User: The target is a LysR family transcriptional regulator from Microbacterium.

Target sequence: MPITLSTLQTFVAVVEHGSVIGASRACGYSPAAVSRQMSSLSLSLGVTLFVPQGRSIRPSEKALLLAARARVLLQEAESFDAYARALPGRLDDEGR

Starting binder: SEENKRAALEMQVIIIQYWMKEQAEEGGDIKEVEKNIPEFLAFLEEIAKNDPELQKAVEGIKQILKEFLEALKEMQED

Here is the predicted structure of the unmutated complex.
Amino acid sequence: MPITLSTLQTFVAVVEHGSVIGASRACGYSPAAVSRQMSSLSLSLGVTLFVPQGRSIRPSEKALLLAARARVLLQEAESFDAYARALPGRLDDEGR
Amino acid sequence: SEENKRAALEMQVIIIQYWMKEQAEEGGDIKEVEKNIPEFLAFLEEIAKNDPELQKAVEGIKQILKEFLEALKEMQED
């Protein structure tokens, strides 16, 4: 099952906020959808991603390593988008 | 694997527990809670598919979520 950029974006948001509700607000998905994405990612990779910590959840050590890699992938996706949008805009020039 | 399914279910239980706590503390919207509960349960039931021990655990979680929703409704009636 392929891992999607949106799942990686949500995963990084959970790591950064320490909460599914915080990630939900940042990403615009419901808390249940965020939770499903996290469990699907965990099952796909065979890695426990989050554990309890007092008032919040915290990433496991493997989740921290994966989040660092996920941030790199997300930055490259943003760079691709920026590159594509910066191409000479023949559609924009012609479509007006 | 079966070990990965147990770990995923345990992670879901933790997430749901913290979600419920945050809803109660923030005065969560009943309509949002009602919308999210079936979504949580559908995924839990998928994880527990073909595993009677996990199915039993999911039934316990379902009861907890039902009681949580009832408690939220009572708090907001008053």

Expert: All structures and outcomes here are computed predictions, not experimental measurements.

User: The binder's Glu22 touches the target's Ile21. If the starting design acquires E22Y, which way would binding move?

Expert: Probably nowhere; the prediction stays flat. Tyrosine keeps that contact and hydrogen-bonds to the target's Arg25, but the binder's Glu26 loses its salt bridge to that arginine, perhaps cancelling the gain.

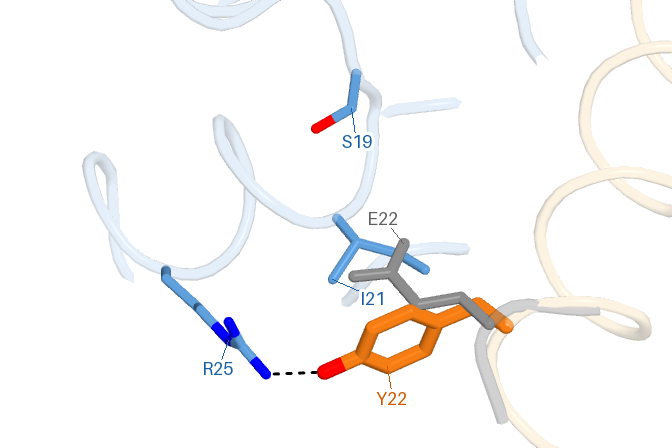
E22Y near the target's Ser19, Ile21 and Arg25, with the old side chain gray, the new one orange and target residues blue. Only one of the repeated predictions is pictured each time, with dashes for its possible hydrogen bonds; the text follows the consensus of the predictions, so the two can differ.

User: Which direction does affinity move with E26Q, which alters the binder's partner in that salt bridge?

Expert: Predicted affinity stays put. Glutamine hydrogen-bonds to the target's Arg25, so a neutral polar partner seems sufficient.

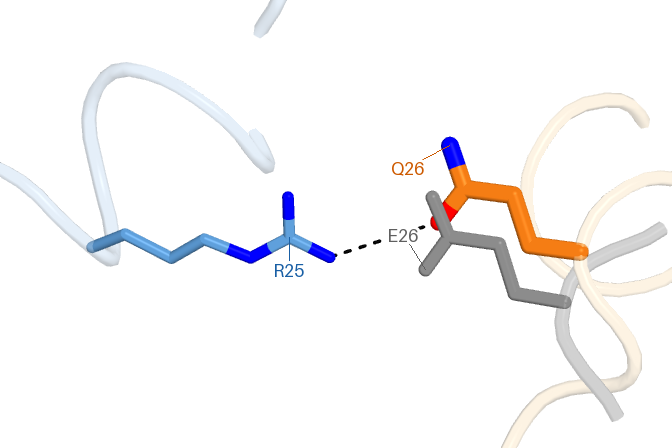
E26Q beside the target's Arg25.

User: The binder's Tyr18 lies along the target's loop from Gly54 to Ile57, hydrogen-bonding to the Gly54 backbone. Is Y18I a help, a hindrance or neither?

Expert: Neither, as modelled. Isoleucine loses the bond but still touches the target's Arg55 and Ser56 and adds Ile21, which may compensate.

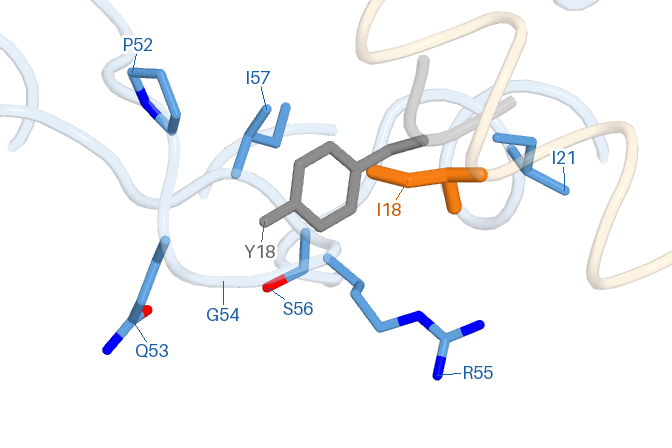
Y18I with the target's Ile21 and its loop from Pro52 to Ile57.

User: The binder's Phe40 rests on the target's Pro31, Ala32 and Ser35. Where would F40Y take binding?

Expert: Downward, the prediction suggests. The complex cannot be modelled reliably, so there are no contacts to explain why.

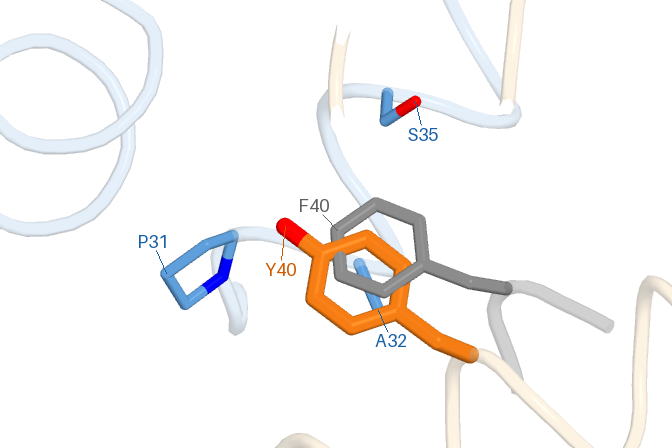
F40Y near the target's Pro31, Ala32 and Ser35.

User: The binder's Glu39 hydrogen-bonds to the target's Ser30 and touches Ala32. Which way does affinity go with E39H?

Expert: Downward, in the prediction. The binder's placement is again uncertain, so blaming a lost bond to Ser30 is only a guess.

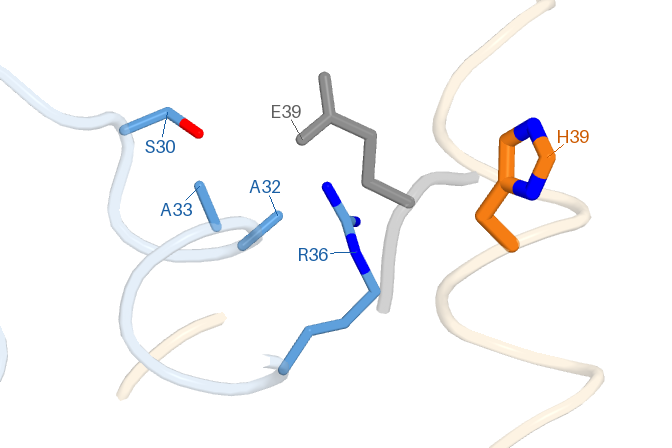
E39H near the target's Ser30, Ala32, Ala33 and Arg36.

User: The binder's Ile15 touches only the target's Val20. What is your verdict on I15F?

Expert: A large predicted help, and this candidate becomes the current lead. The ring keeps Val20 and reaches the target's Val14, Ser35, Met38, Phe50 and Ile57. It apparently fills a mostly hydrophobic pocket that isoleucine leaves partly empty.

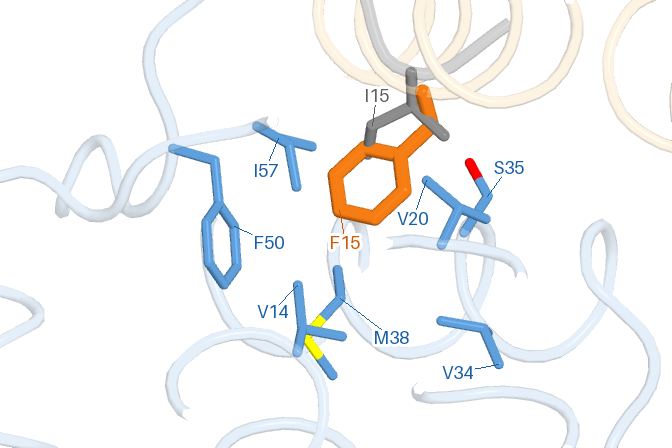
I15F among the target's Val14, Val20, Val34, Ser35, Met38, Phe50 and Ile57.

User: The binder's Phe43 now leans on the target's Arg36. If the current lead acquires F43N, how would binding move?

Expert: Upward, by prediction, so this change joins I15F in the current lead. Asparagine still touches Arg36 and hydrogen-bonds both to it and to the target's Ala32 backbone. Its amide probably satisfies polar groups that a phenyl ring cannot.

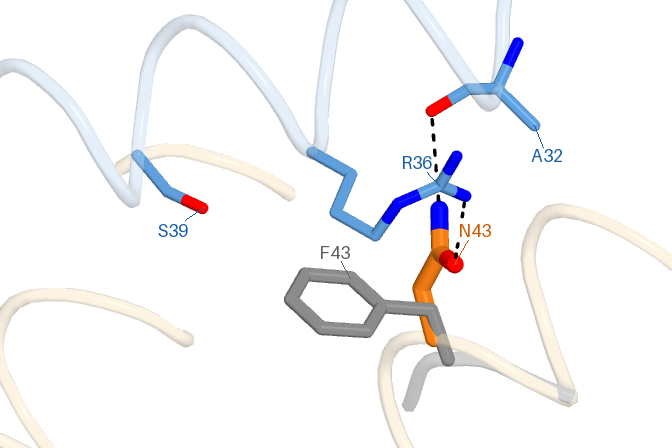
F43N near the target's Ala32, Arg36 and Ser39.

User: In this lead, the binder's Phe40 touches the target's Pro31 and Ala32. Which direction does affinity take with F40M?

Expert: Sharply downward, as computed. Methionine touches the same residues, while the binder's Lys21 loses a hydrogen bond to the target's Arg55 backbone. A flexible chain may support the interface less well than a flat ring.

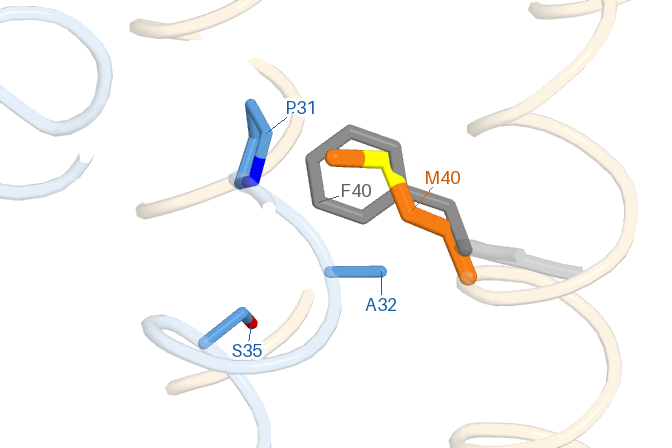
F40M beside the target's Pro31, Ala32 and Ser35.

User: The binder's Asn4 touches the target's Leu43. Does N4R help or hinder?

Expert: Neither, the prediction says. Arginine keeps that contact and finds no new partner, suggesting a tolerant position at the edge of the interface.

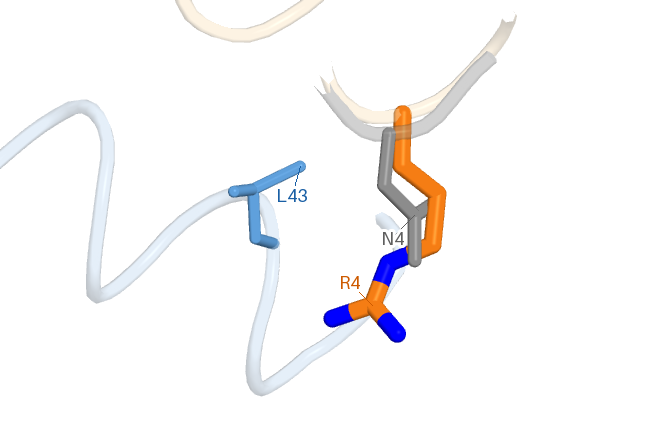
N4R beside the target's Leu43.

User: The binder's Trp19 covers the target's Val20, Ile21 and Pro31. Suppose the current lead takes W19F?

Expert: Modelled binding goes down. Phenylalanine keeps Ile21 and Pro31 but misses Val20, so the larger indole probably spans this nonpolar patch better.

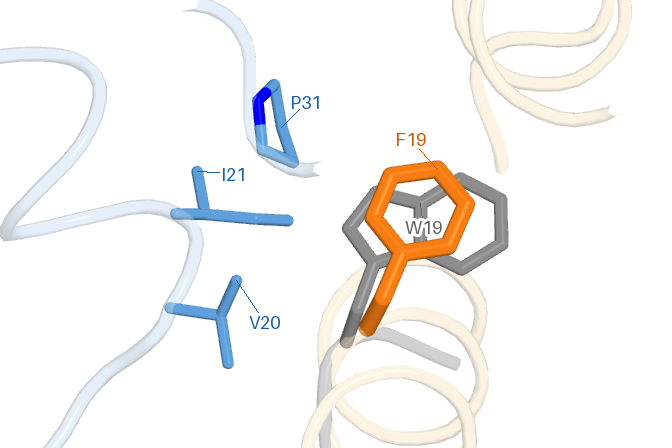
W19F with the target's Val20, Ile21 and Pro31.

User: The binder's Ile14 sits against the target's Pro52. Which way does affinity move with I14W?

Expert: Far downward, in the prediction. Tryptophan gains no partner beyond Pro52, and the binder's Phe15 loses touch with the target's Val34. The extra bulk may disturb how the neighbouring ring sits in its pocket.

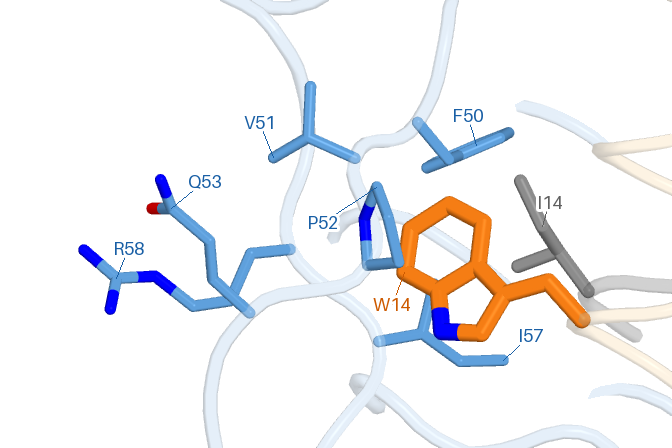
I14W near the target's Phe50 to Gln53, Ile57 and Arg58.

User: Back to the binder's Phe40, on the target's Pro31 and Ala32. What is the verdict on F40N?

Expert: A large predicted hindrance. Asparagine reaches Ala32 but not Pro31. A small polar group is probably a poor cover for this nonpolar surface.

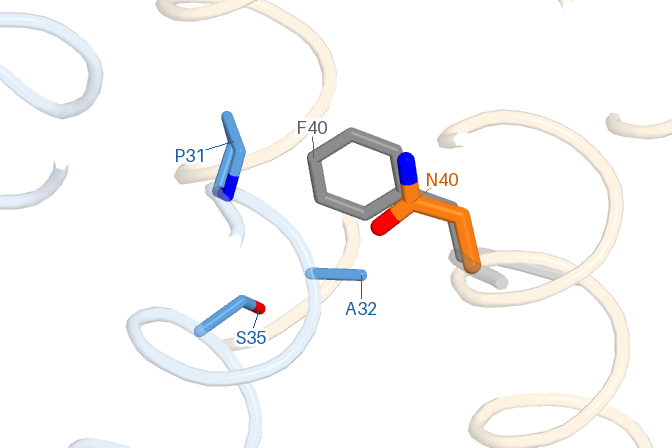
F40N near the target's Pro31, Ala32 and Ser35.

User: The binder's Asn36 touches the target's Pro31. Where would binding go with N36D?

Expert: Probably nowhere; it is predicted to stay flat. Aspartate has a similar shape and keeps the contact, and its charge seems to matter little.

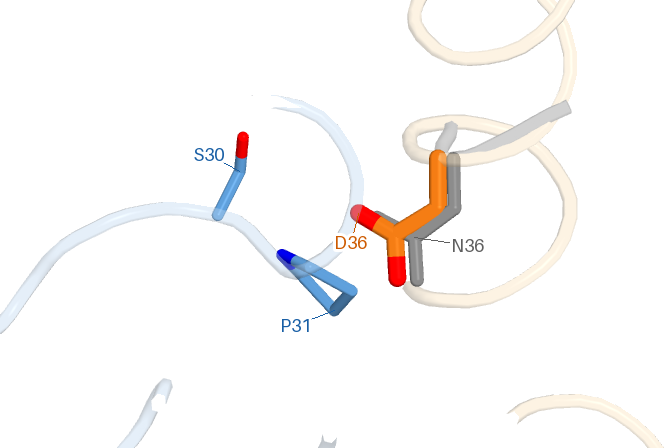
N36D beside the target's Ser30 and Pro31.

User: The binder's Asn43 hydrogen-bonds to the target's Arg36 and the Ala32 backbone. Which direction does affinity move with N43M?

Expert: Steeply downward, as modelled. Methionine touches both residues but bonds to neither. Since phenylalanine also does worse than asparagine here, the hydrogen bonds are likely what counts.

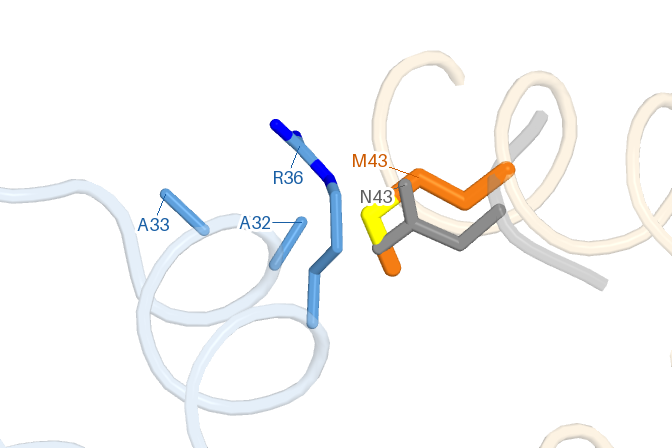
N43M near the target's Ala32, Ala33 and Arg36.

User: Is I14L, at the binder's contact with the target's Pro52, a help or a hindrance?

Expert: Neither, by prediction. Leucine adds the target's Phe50, Val51 and Ile57, while the binder's Lys21 loses its bond to the target's Arg55. A similarly sized side chain seems to fit, but more contacts need not mean a better design.

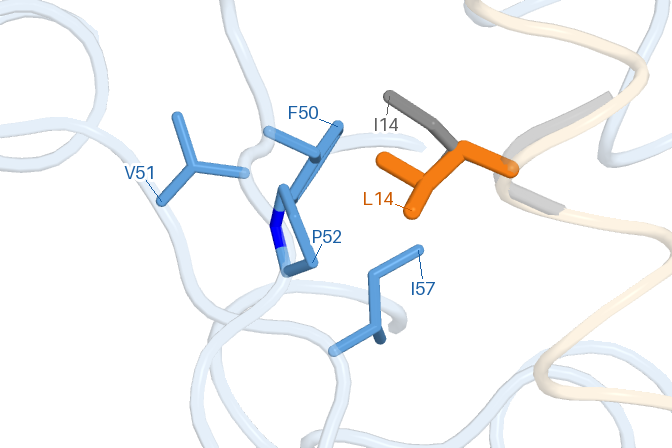
I14L with the target's Phe50, Val51, Pro52 and Ile57.

User: If the current lead acquires F40I, replacing the ring on the target's Pro31 and Ala32, how would binding move?

Expert: Downward, the prediction indicates. Isoleucine keeps only Ala32. Being hydrophobic is apparently not enough, and the results at this position point to phenylalanine's particular shape.

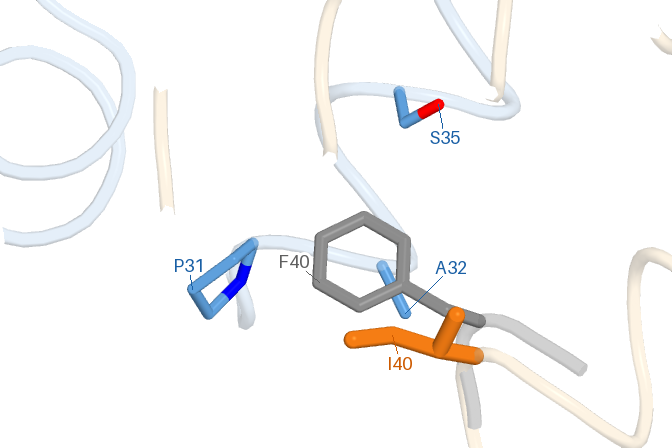
F40I near the target's Pro31, Ala32 and Ser35.

User: In the current lead, the binder's Glu22 nestles against the target's Ser19, Val20 and Ile21, hydrogen-bonding to the serine and to the backbone of the other two. Which way does affinity go with E22D?

Expert: Downward, as computed. Aspartate only touches Ile21 and makes none of those bonds. It has the same charge but is one carbon shorter, so reach probably matters.

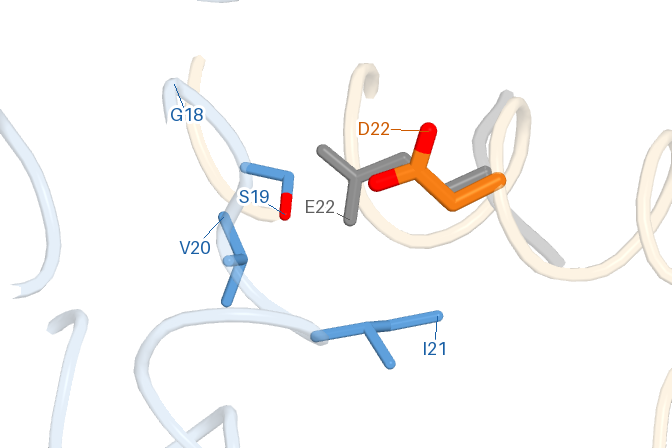
E22D beside the target's Gly18, Ser19, Val20 and Ile21.

User: And your verdict on E22M, replacing that same hydrogen-bonded glutamate?

Expert: A large predicted hindrance. Methionine has the length but no carboxylate, and keeps only the target's Ile21. The earlier tolerance of tyrosine may reflect that Glu22 lacks these bonds in the starting design.

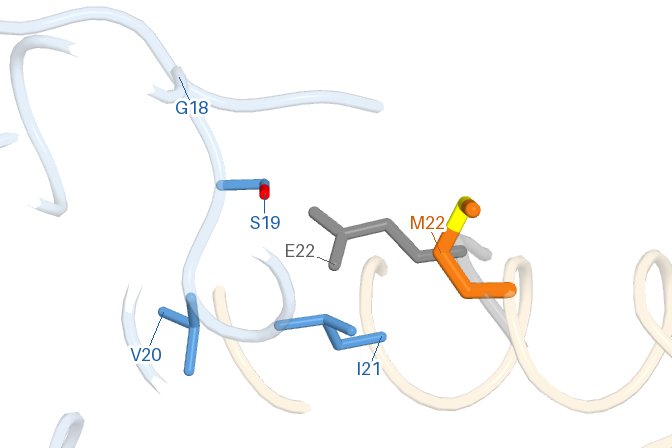
E22M beside the target's Gly18, Ser19, Val20 and Ile21.

User: The binder's Ala8 touches the target's Leu43. Where would A8M take binding?

Expert: Probably nowhere; the prediction is about level. Methionine keeps Leu43 and adds the target's Ser39, so there seems to be room here but little to gain.

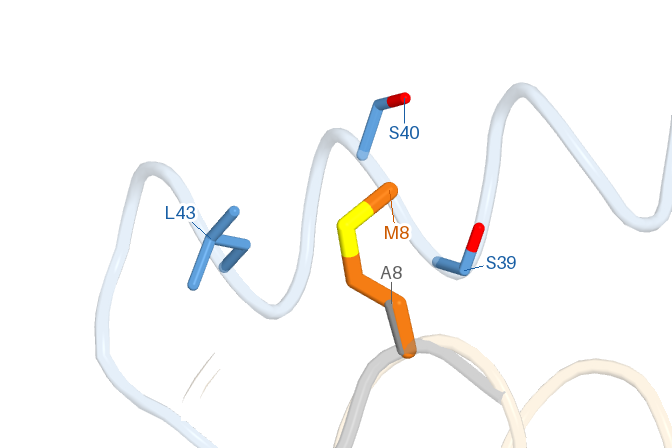
A8M near the target's Ser39, Ser40 and Leu43.

User: Which design is best overall?

Expert: The I15F/F43N candidate, which is predicted to bind far better than the start and has a confidently modelled interface.

Final binder: SEENKRAALEMQVIFIQYWMKEQAEEGGDIKEVEKNIPEFLANLEEIAKNDPELQKAVEGIKQILKEFLEALKEMQED

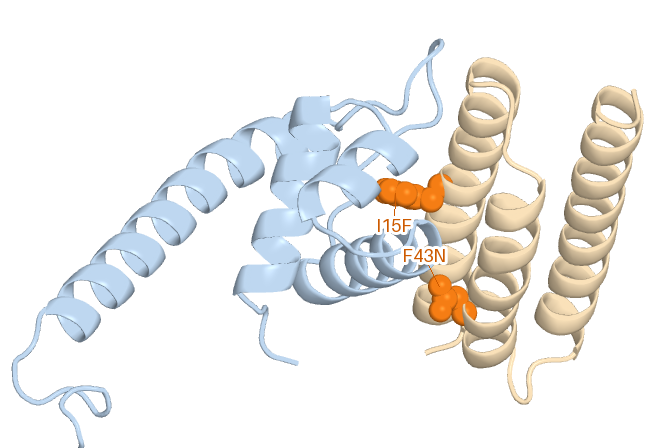
The final complex, with the target pale blue, the binder pale orange and side chains that differ from the start as orange spheres.

User: What does this target want from a binder?

Expert: On the binder's first helix, the predictions favor phenylalanine at 15, in the pocket lined by the target's Val14, Val20, Met38, Phe50 and Ile57. They also favor tryptophan at 19, across the target's Val20, Ile21 and Pro31, and glutamate at 22, long enough to bond with the target from Ser19 to Ile21. Binder position 14 suits isoleucine or leucine.

On the second helix, they favor phenylalanine at 40, over the target's Pro31 and Ala32, and asparagine at 43, bonding to the target's Ala32 and Arg36. Glutamate at 39, by the target's Ser30, is preferred to histidine, for less certain reasons.

Binder positions 4, 8, 18, 26 and 36 each tolerate the one change tried. The predictions argue against tryptophan's bulk at 14, a smaller ring at 19, a shorter or nonpolar side chain at 22, a hydrophobic one at 43, and every replacement tried for Phe40.